Interviewer: The target is a transcriptional regulator from Bacteroidota, possibly a single domain of it: MKAVFIIFNQAITNKVEKALELAQIKGFSKWNEMVGAGSNEGEPHLGTHVWPSLNSGIFTVLEDEKVKTLLNLIEQINNIAEAQGIHAFVWNIETMV

The starting binder is a nanobody, numbered sequentially rather than by an antibody scheme: QVQLVESGGGLVQPGGSLRLSCAASGFTYPIIAMGWYRQAPGKQRELVARFVLRELRSYADSVKGRFTISGDNAKNTVYLQMNSLKPEDTAVYYCNAETFTDDEGKGDDEYWGQGTQVTVSS

Predicted complex (target, then binder):
């Protein structure tokens, strides 16, 4: 089993959720209205009048064979202009309940 | 202009086989998934089979073991091999394709063919 965390601009939520659907991922947790700033990136995402963008995050646990498809779908989203800056992090789960 | 052209439908006896084809053309963005849906009279359209990034195949429970989805990378074409056909498989079969566009609108991400009739009867 792998854990995947995806952080992305809230404006592209529909594309990320479509990627989950296409990868046959049914269970996930989502955080909305996340703030953040990159060390080398463009505008911060702070949800203010000056910096109105916000991020969302999705956490899911999935079978190893689905990870490649999900990451490839995220790569396809990342290749379009409004979606640049989407990040996915993958790690092994040592133990879960 | 985007086109999805289905072919291979027809009339077949129970237990018979058909192979549907769907050729995609005119897409500006890469196709991320192709699949087949079906709609019988008076019923809602249902997913039959889907092929995602030419890696992940999925099937409706009612067709598992009888239907196989496959693709031809060089031709942007997807196939549905339908074996052991039953009268319950009678429907219009629609090809579907999905993309990610640089447009923030969701409606431009899905495309549908005109449909091909499959009739299974004695």
């Amino acid at each position: 089993m792998k854990a995947v965390f995806i952080i992305f601009n809230q404006a592209i939520t529909n594309k990320v959720e479509k990627a989950l659907e296409l990868a046959q991922i049914k269970g996930f947790s989502k955080w909305n209205e996340m703030v953040g700033a990159g060390s080398n990136e463009g505008e911060p995402h702070l949800g203010t009048h000056v910096w109105p963008s916000l991020n969302s995050g999705i956490f899911t646990v999935l079978e190893d064979e689905k990870v490649k498809t999900l990451l490839n779908l995220i790569e396809q989203i990342n290749n379009i202009a409004e979606a640049q800056g989407i990040h996915a992090f993958v790690w092994n789960i040592e133990t879960m309940v | 202009q985007v086109q999805l052209v289905e072919s291979g439908g027809g009339l077949v006896q129970p237990g018979g086989s058909l192979r549907l084809s769907c050729a995609a053309s005119g897409f500006t963005y890469p196709i991320i998934a192709m699949g087949w849906y079906r709609q019988a009279p008076g019923k809602q359209r249902e997913l039959v089979a889907r092929f995602v990034l030419r890696e992940l195949r999925s099937y409706a429970d009612s067709v598992k073991g009888r239907f196989t989805i496959s693709g031809d990378n060089a031709k942007n074409t997807v196939y549905l091999q339908m074996n052991s056909l039953k009268p319950e498989d009678t429907a219009v079969y629609y090809c579907n394709a999905e993309t990610f566009t640089d447009d923030e609108g969701k409606g431009d991400d899905e495309y549908w063919g005109q449909g091909t009739q499959v009739t299974v009867s004695s």

Where does it sit?

Designer: Mostly against helices. Target L22, L73 and I77 offer hydrophobic surface, flanked by K15 and K18 on one side and polar T69 and N72 on the other. All structures and outcomes here are computed, not measured, and real binding may differ.

Interviewer: Taking the start as the reference, is binding enhanced by E55R with S58V?

Designer: No, it is predicted to be greatly diminished, with no reliable pose. In CDR2, E55 hydrogen-bonds to target T69 and N72, while S58 touches target Q24. Arginine may be repelled by target K68, though either edit could be responsible.

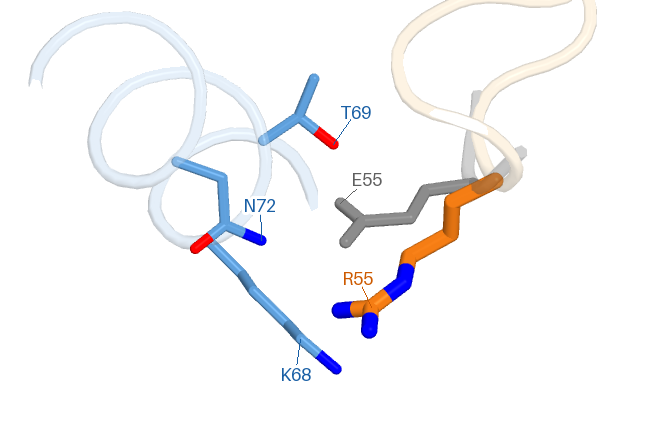
E55R laid onto the earlier pose near target K68, T69 and N72, with the old side chain gray, the new orange and target residues blue. Only one of the repeated predictions is pictured each time, with dashes for its possible hydrogen bonds; the text follows the consensus of the predictions, so the two can differ.

Interviewer: Which direction does affinity move with I32D and F100V?

Designer: Sharply downward in the prediction, with no convincing placement. I32 in CDR1 covers target L22, L73 and Q76; F100 in CDR3 spans target K15, K18, Q76, I77 and I80. Burying a charge while removing a ring probably undermines this hydrophobic core.

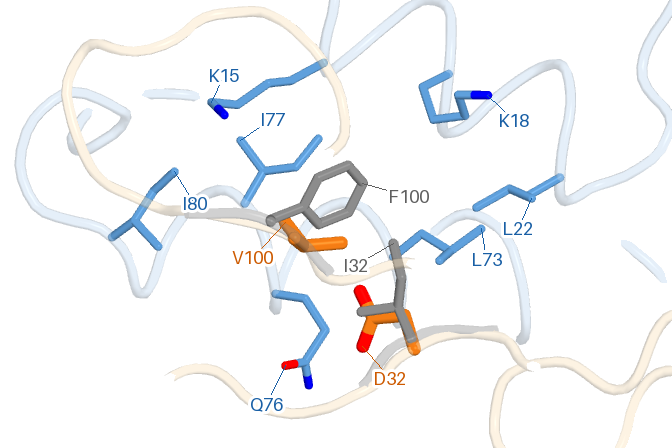
I32D and F100V laid onto the earlier pose near target L22, L73 and I77.

Interviewer: What is your estimate for V52I with E55Q?

Designer: The pair weakens predicted binding. In CDR2, isoleucine keeps target L73 but loses L22, and glutamine bonds to target N72 but not T69. The extra bulk may displace the loop.

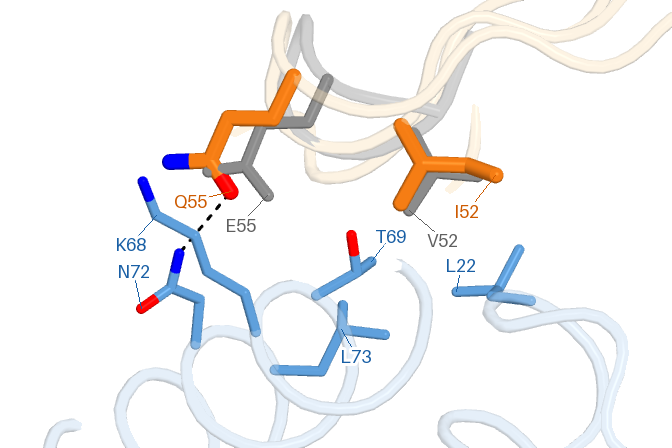
V52I and E55Q beside target L22, T69, N72 and L73.

Interviewer: Characterise the effect of E55Q, S58D, K106T and D109V.

Designer: Favourable: predicted binding improves, and this becomes the reference. Q55 keeps both hydrogen bonds, and D58 still touches target Q24. In CDR3, V109 gives up a salt bridge to target K15, while T106 gains a backbone hydrogen bond to it. Removing a binder lysine near the target's lysines may help, but no edit is isolated.

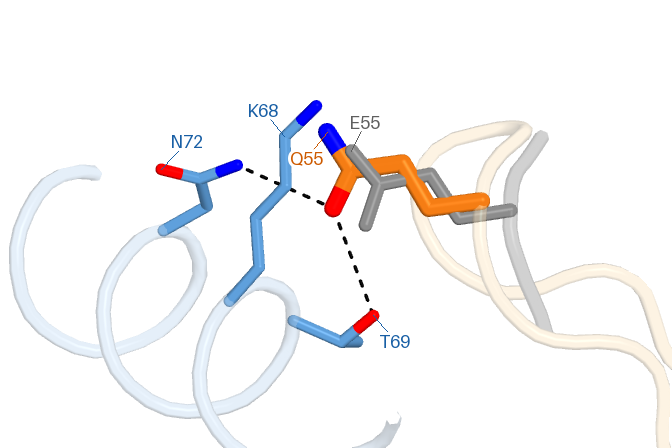
E55Q beside target K68, T69 and N72.

Interviewer: Does adding E104L and D108S gain or lose affinity?

Designer: It gains predicted affinity, and both edits stay. E104 only grazes the target, whereas leucine settles against target I12, A81 and Q84. S108 still touches target K18, without the salt bridge. The new hydrophobic contact plausibly outweighs that loss.

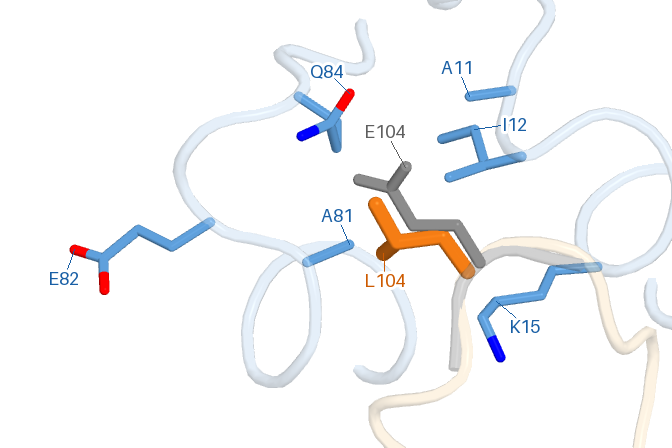
E104L beside target I12, A81 and Q84.

Interviewer: If F100L and G107S were the only differences, would binding remain the same?

Designer: No, it is expected to decrease. L100 keeps target Q76 and I77 and reaches I80, but loses K15 and K18, whose long side chains suit a flat ring. S107 presses on target N14 and K18, which glycine only brushes, possibly straining CDR3.

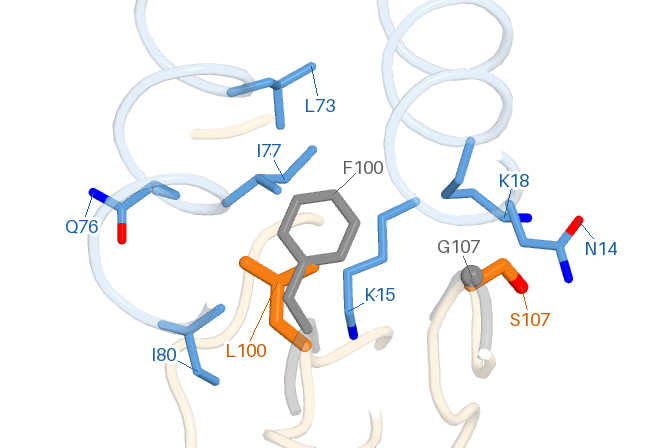
F100L and G107S beside target N14, K15, K18 and I77.

Interviewer: Is binding enhanced by Q55E with G105S?

Designer: Yes, enhanced in the prediction, making this the reference. The contacts hardly explain it: position 55 still bonds to target T69 and N72, and 105 to target N14 through the backbone. Binder L104 now meets target E82 and A83, so serine may reshape the loop, although binder D102 ends up near the like-charged E82.

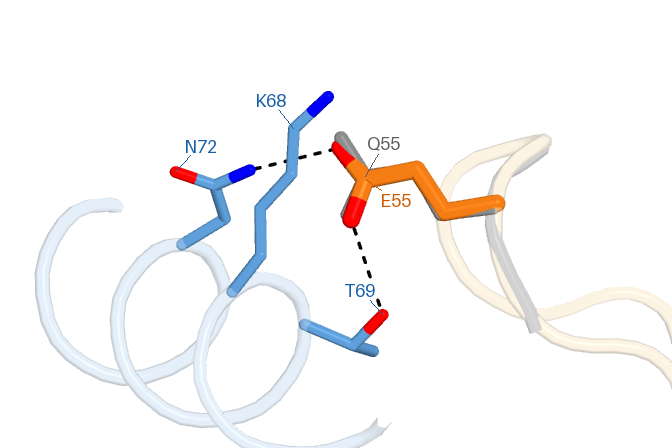
Q55E beside target K68, T69 and N72.

Interviewer: Which way does affinity move with P30M and D102Y?

Designer: Downward, as modelled. M30 in CDR1 makes fuller contact with target Q76, and Y102 trades the potential repulsion for packing on target I80. But binder L104 leaves target E82 and A83, perhaps a greater cost.

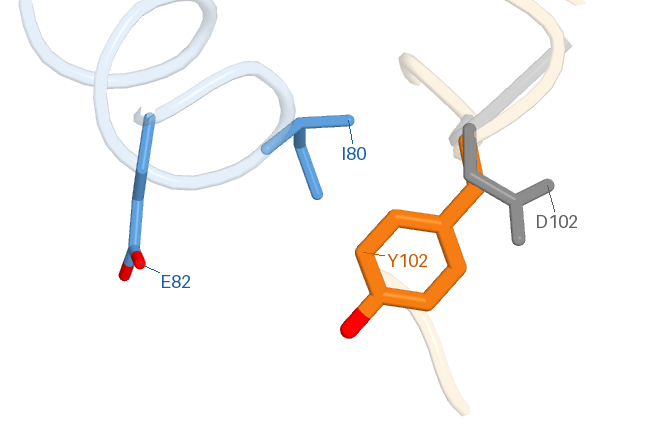
D102Y beside target I80 and E82.

Interviewer: Would you estimate that V52Y with D102V strengthens, weakens or preserves binding?

Designer: Weakens it greatly, by this estimate. Y52 keeps target L22 but swaps T69 and L73 for Q24, and binder E55 loses both hydrogen bonds. V102 only skims target I80. As with isoleucine, position 52 seems short of room.

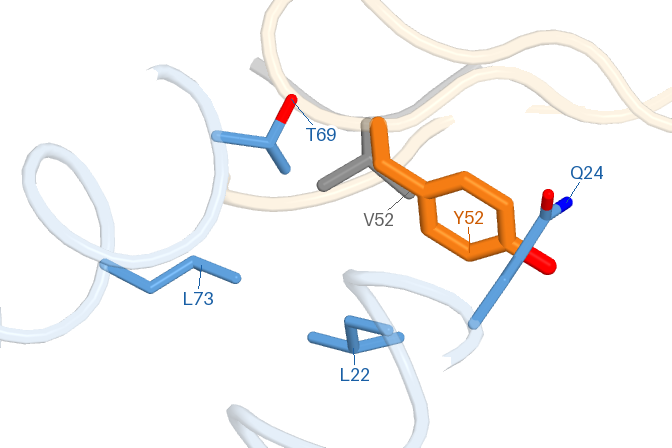
V52Y beside target L22, Q24, T69 and L73.

Interviewer: Characterise L53Y with L104V.

Designer: Unfavourable: predicted binding suffers. Y53 in CDR2 hydrogen-bonds to target Q76 but leaves L73, and binder E55 turns from its usual partners to target K68. The shorter V104 touches target A11 and E82, losing I12 and A83. The new polar contacts apparently cannot repay those losses.

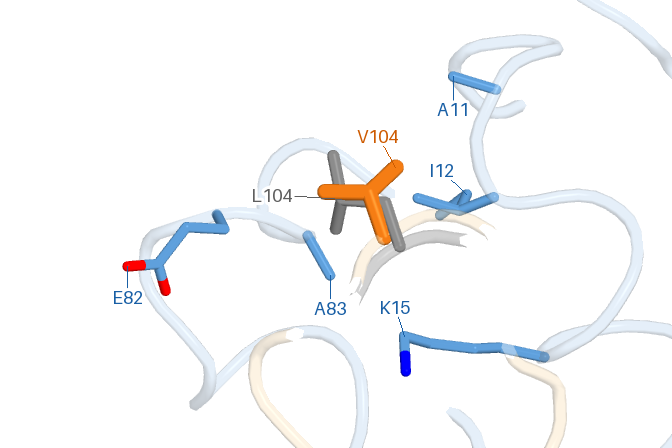
L104V beside target A11, I12, E82 and A83.

Interviewer: Does L56F with G107N gain or lose affinity?

Designer: It loses a great deal of predicted affinity. L56 in CDR2 nestles among target A23, Q24 and T69; phenylalanine keeps only Q24, suggesting a poor fit. Binder R57 loses its backbone bond to Q24, and N107 adds contact with target N14 and K18.

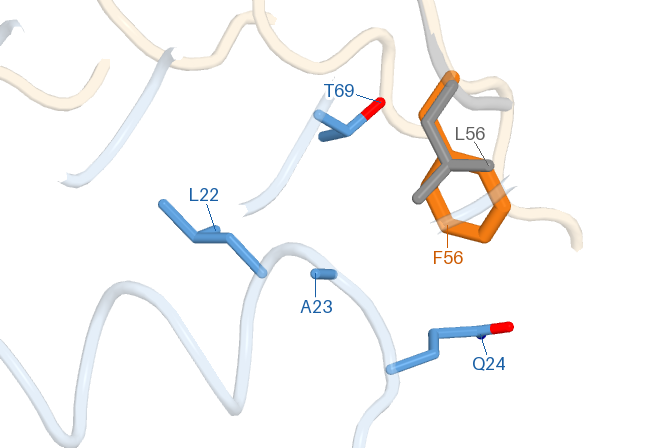
L56F beside target A23, Q24 and T69.

Interviewer: With only E55Q and T99V, would binding remain the same?

Designer: Yes, about the same in the prediction, so the reference stays. Glutamine keeps the bonds to target T69 and N72, suggesting the charge is dispensable. Neither side chain at 99 in CDR3 steadily touches the target.

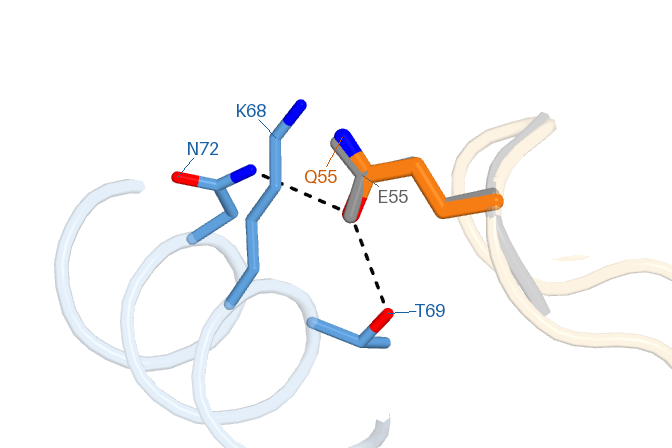
E55Q beside target K68, T69 and N72.

Interviewer: Is binding enhanced by L53R with L104R?

Designer: No, it is predicted to diminish. R53 adds a hydrogen bond to target N72, but binder E55 again abandons T69 and N72 for target K68. R104 bonds to the backbone of target E82 and keeps I12, losing A83. Both sites may prefer leucine's compact, nonpolar shape.

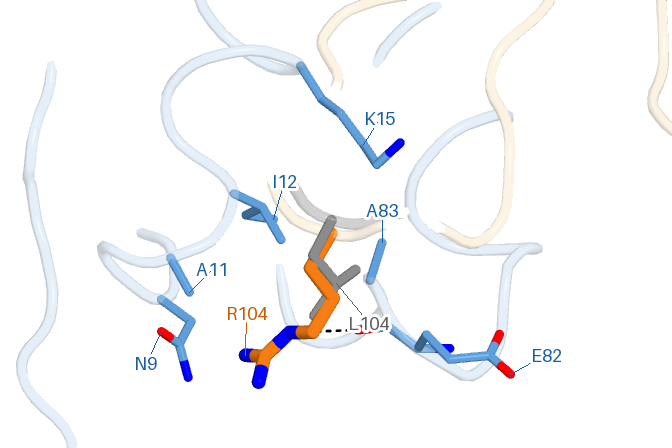
L104R beside target I12, E82 and A83.

Interviewer: Where does affinity move with E55Q and V109D?

Designer: Essentially nowhere, as computed, and neither edit is kept. Q55 again holds both bonds. D109 does not recover its salt bridge to target K15 and, like valine, makes no lasting contact.

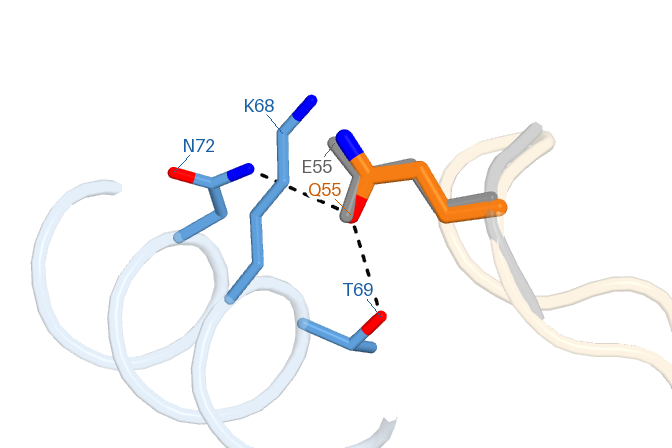
E55Q near target K68, T69 and N72.

Interviewer: What is your estimate for L53M, T106A, G107K and S108T?

Designer: They weaken predicted binding. M53 extends its contacts to target T69 and Q76, while A106 and T108 preserve the old ones. K107 puts positive charge against target K18, and binder F100 loses K18 as L104 loses target I12. A disturbed CDR3 is plausible, but the cause is unresolved.

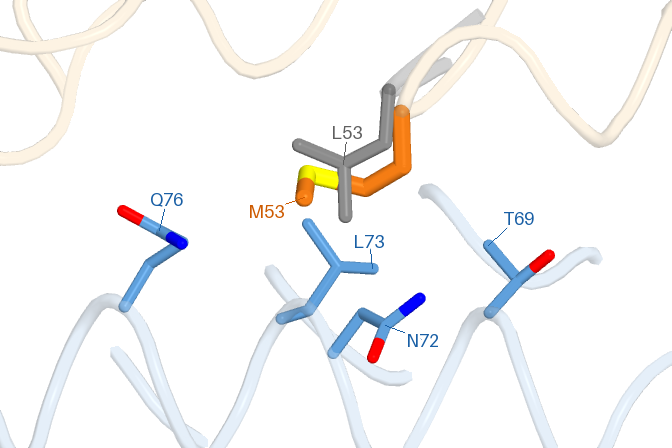
L53M beside target T69, N72, L73 and Q76.

Interviewer: Characterise E98D, F100V, L104Q and G107Q.

Designer: Strongly unfavourable in the prediction, which finds no dependable pose. These CDR3 edits shorten the acid that pairs with target K18, remove the central ring, make 104 polar and replace a flexible glycine. Both designs containing F100V lose their pose, though neither isolates it.

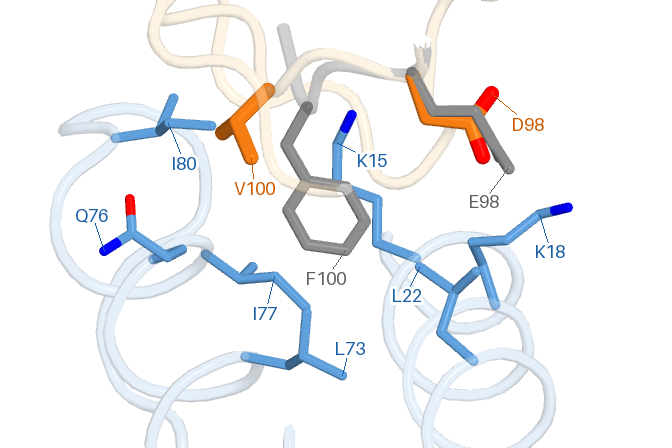
F100V and E98D laid onto the earlier pose near target K15, K18 and I77.

Interviewer: Does S105T with G107N gain or lose affinity?

Designer: It loses predicted affinity. T105 drops the backbone bond to target N14, N107 leans on target N14 and K18, and binder L104 slips off target I12 and A83. The turn may not accommodate the added bulk.

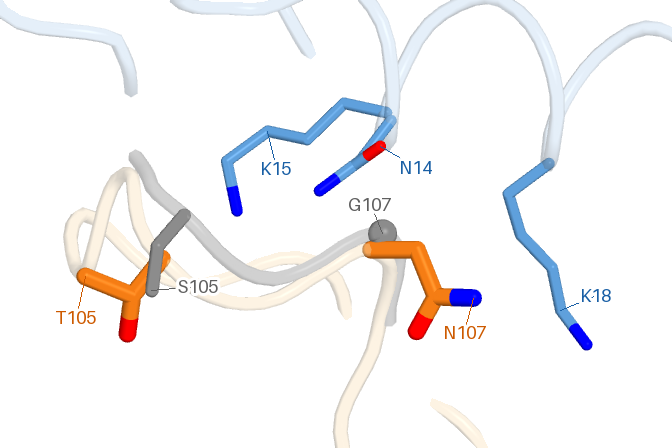
S105T and G107N beside target N14, K15 and K18.

Interviewer: With only L56S and G107E, would binding remain the same?

Designer: No, it is expected to fall steeply. Serine keeps only target T69, probably being too small to cover A23 and Q24. E107 forms a salt bridge with target K18, yet binder L104 loses target I12 and E82.

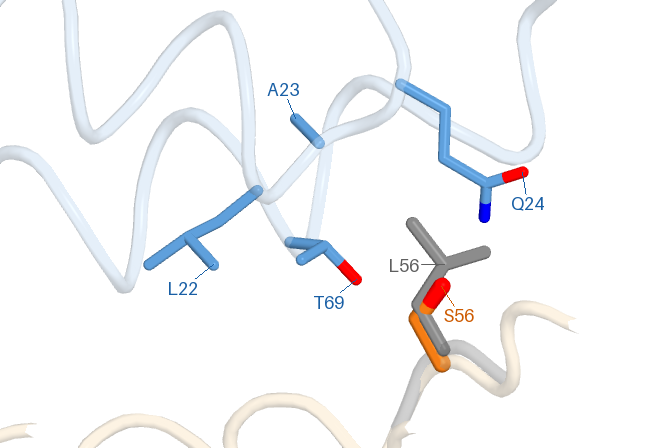
L56S beside target A23, Q24 and T69.

Interviewer: Which design is best overall?

Designer: The reference carrying S58D, E104L, G105S, K106T, D108S and D109V, with glutamate restored at 55. It has a confidently modelled interface and is predicted to bind far better than the start: QVQLVESGGGLVQPGGSLRLSCAASGFTYPIIAMGWYRQAPGKQRELVARFVLRELRDYADSVKGRFTISGDNAKNTVYLQMNSLKPEDTAVYYCNAETFTDDLSTGSVEYWGQGTQVTVSS

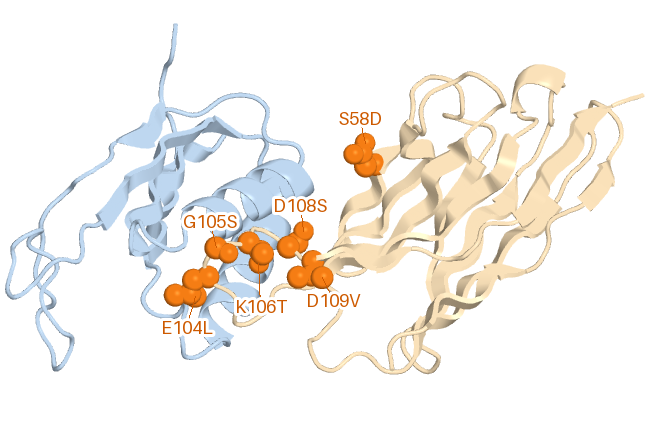
The final complex, with the target pale blue, the binder pale orange and side chains that differ from the start as orange spheres.

Interviewer: What does this target want from a binder?

Designer: The predictions favour closely fitted hydrophobic side chains: I32, V52 and L53 over the patch around target L22 and L73, L56 against target A23 and Q24, F100 between target K15, K18 and I77, and L104 at target I12. Around them, they favour glutamate or glutamine at 55 for target T69 and N72, E98 for target K18, and a CDR3 turn whose backbone bonds to target N14 and K15, with serine at 105 and glycine at 107.

They argue against enlarging 52, replacing those leucines, shrinking 100, putting charge at 32 or arginine at 55, and adding any side chain tried at 107. These edits all come in combination, so each preference is an inference. Extra polar contacts seem a poor trade when they disturb the packing.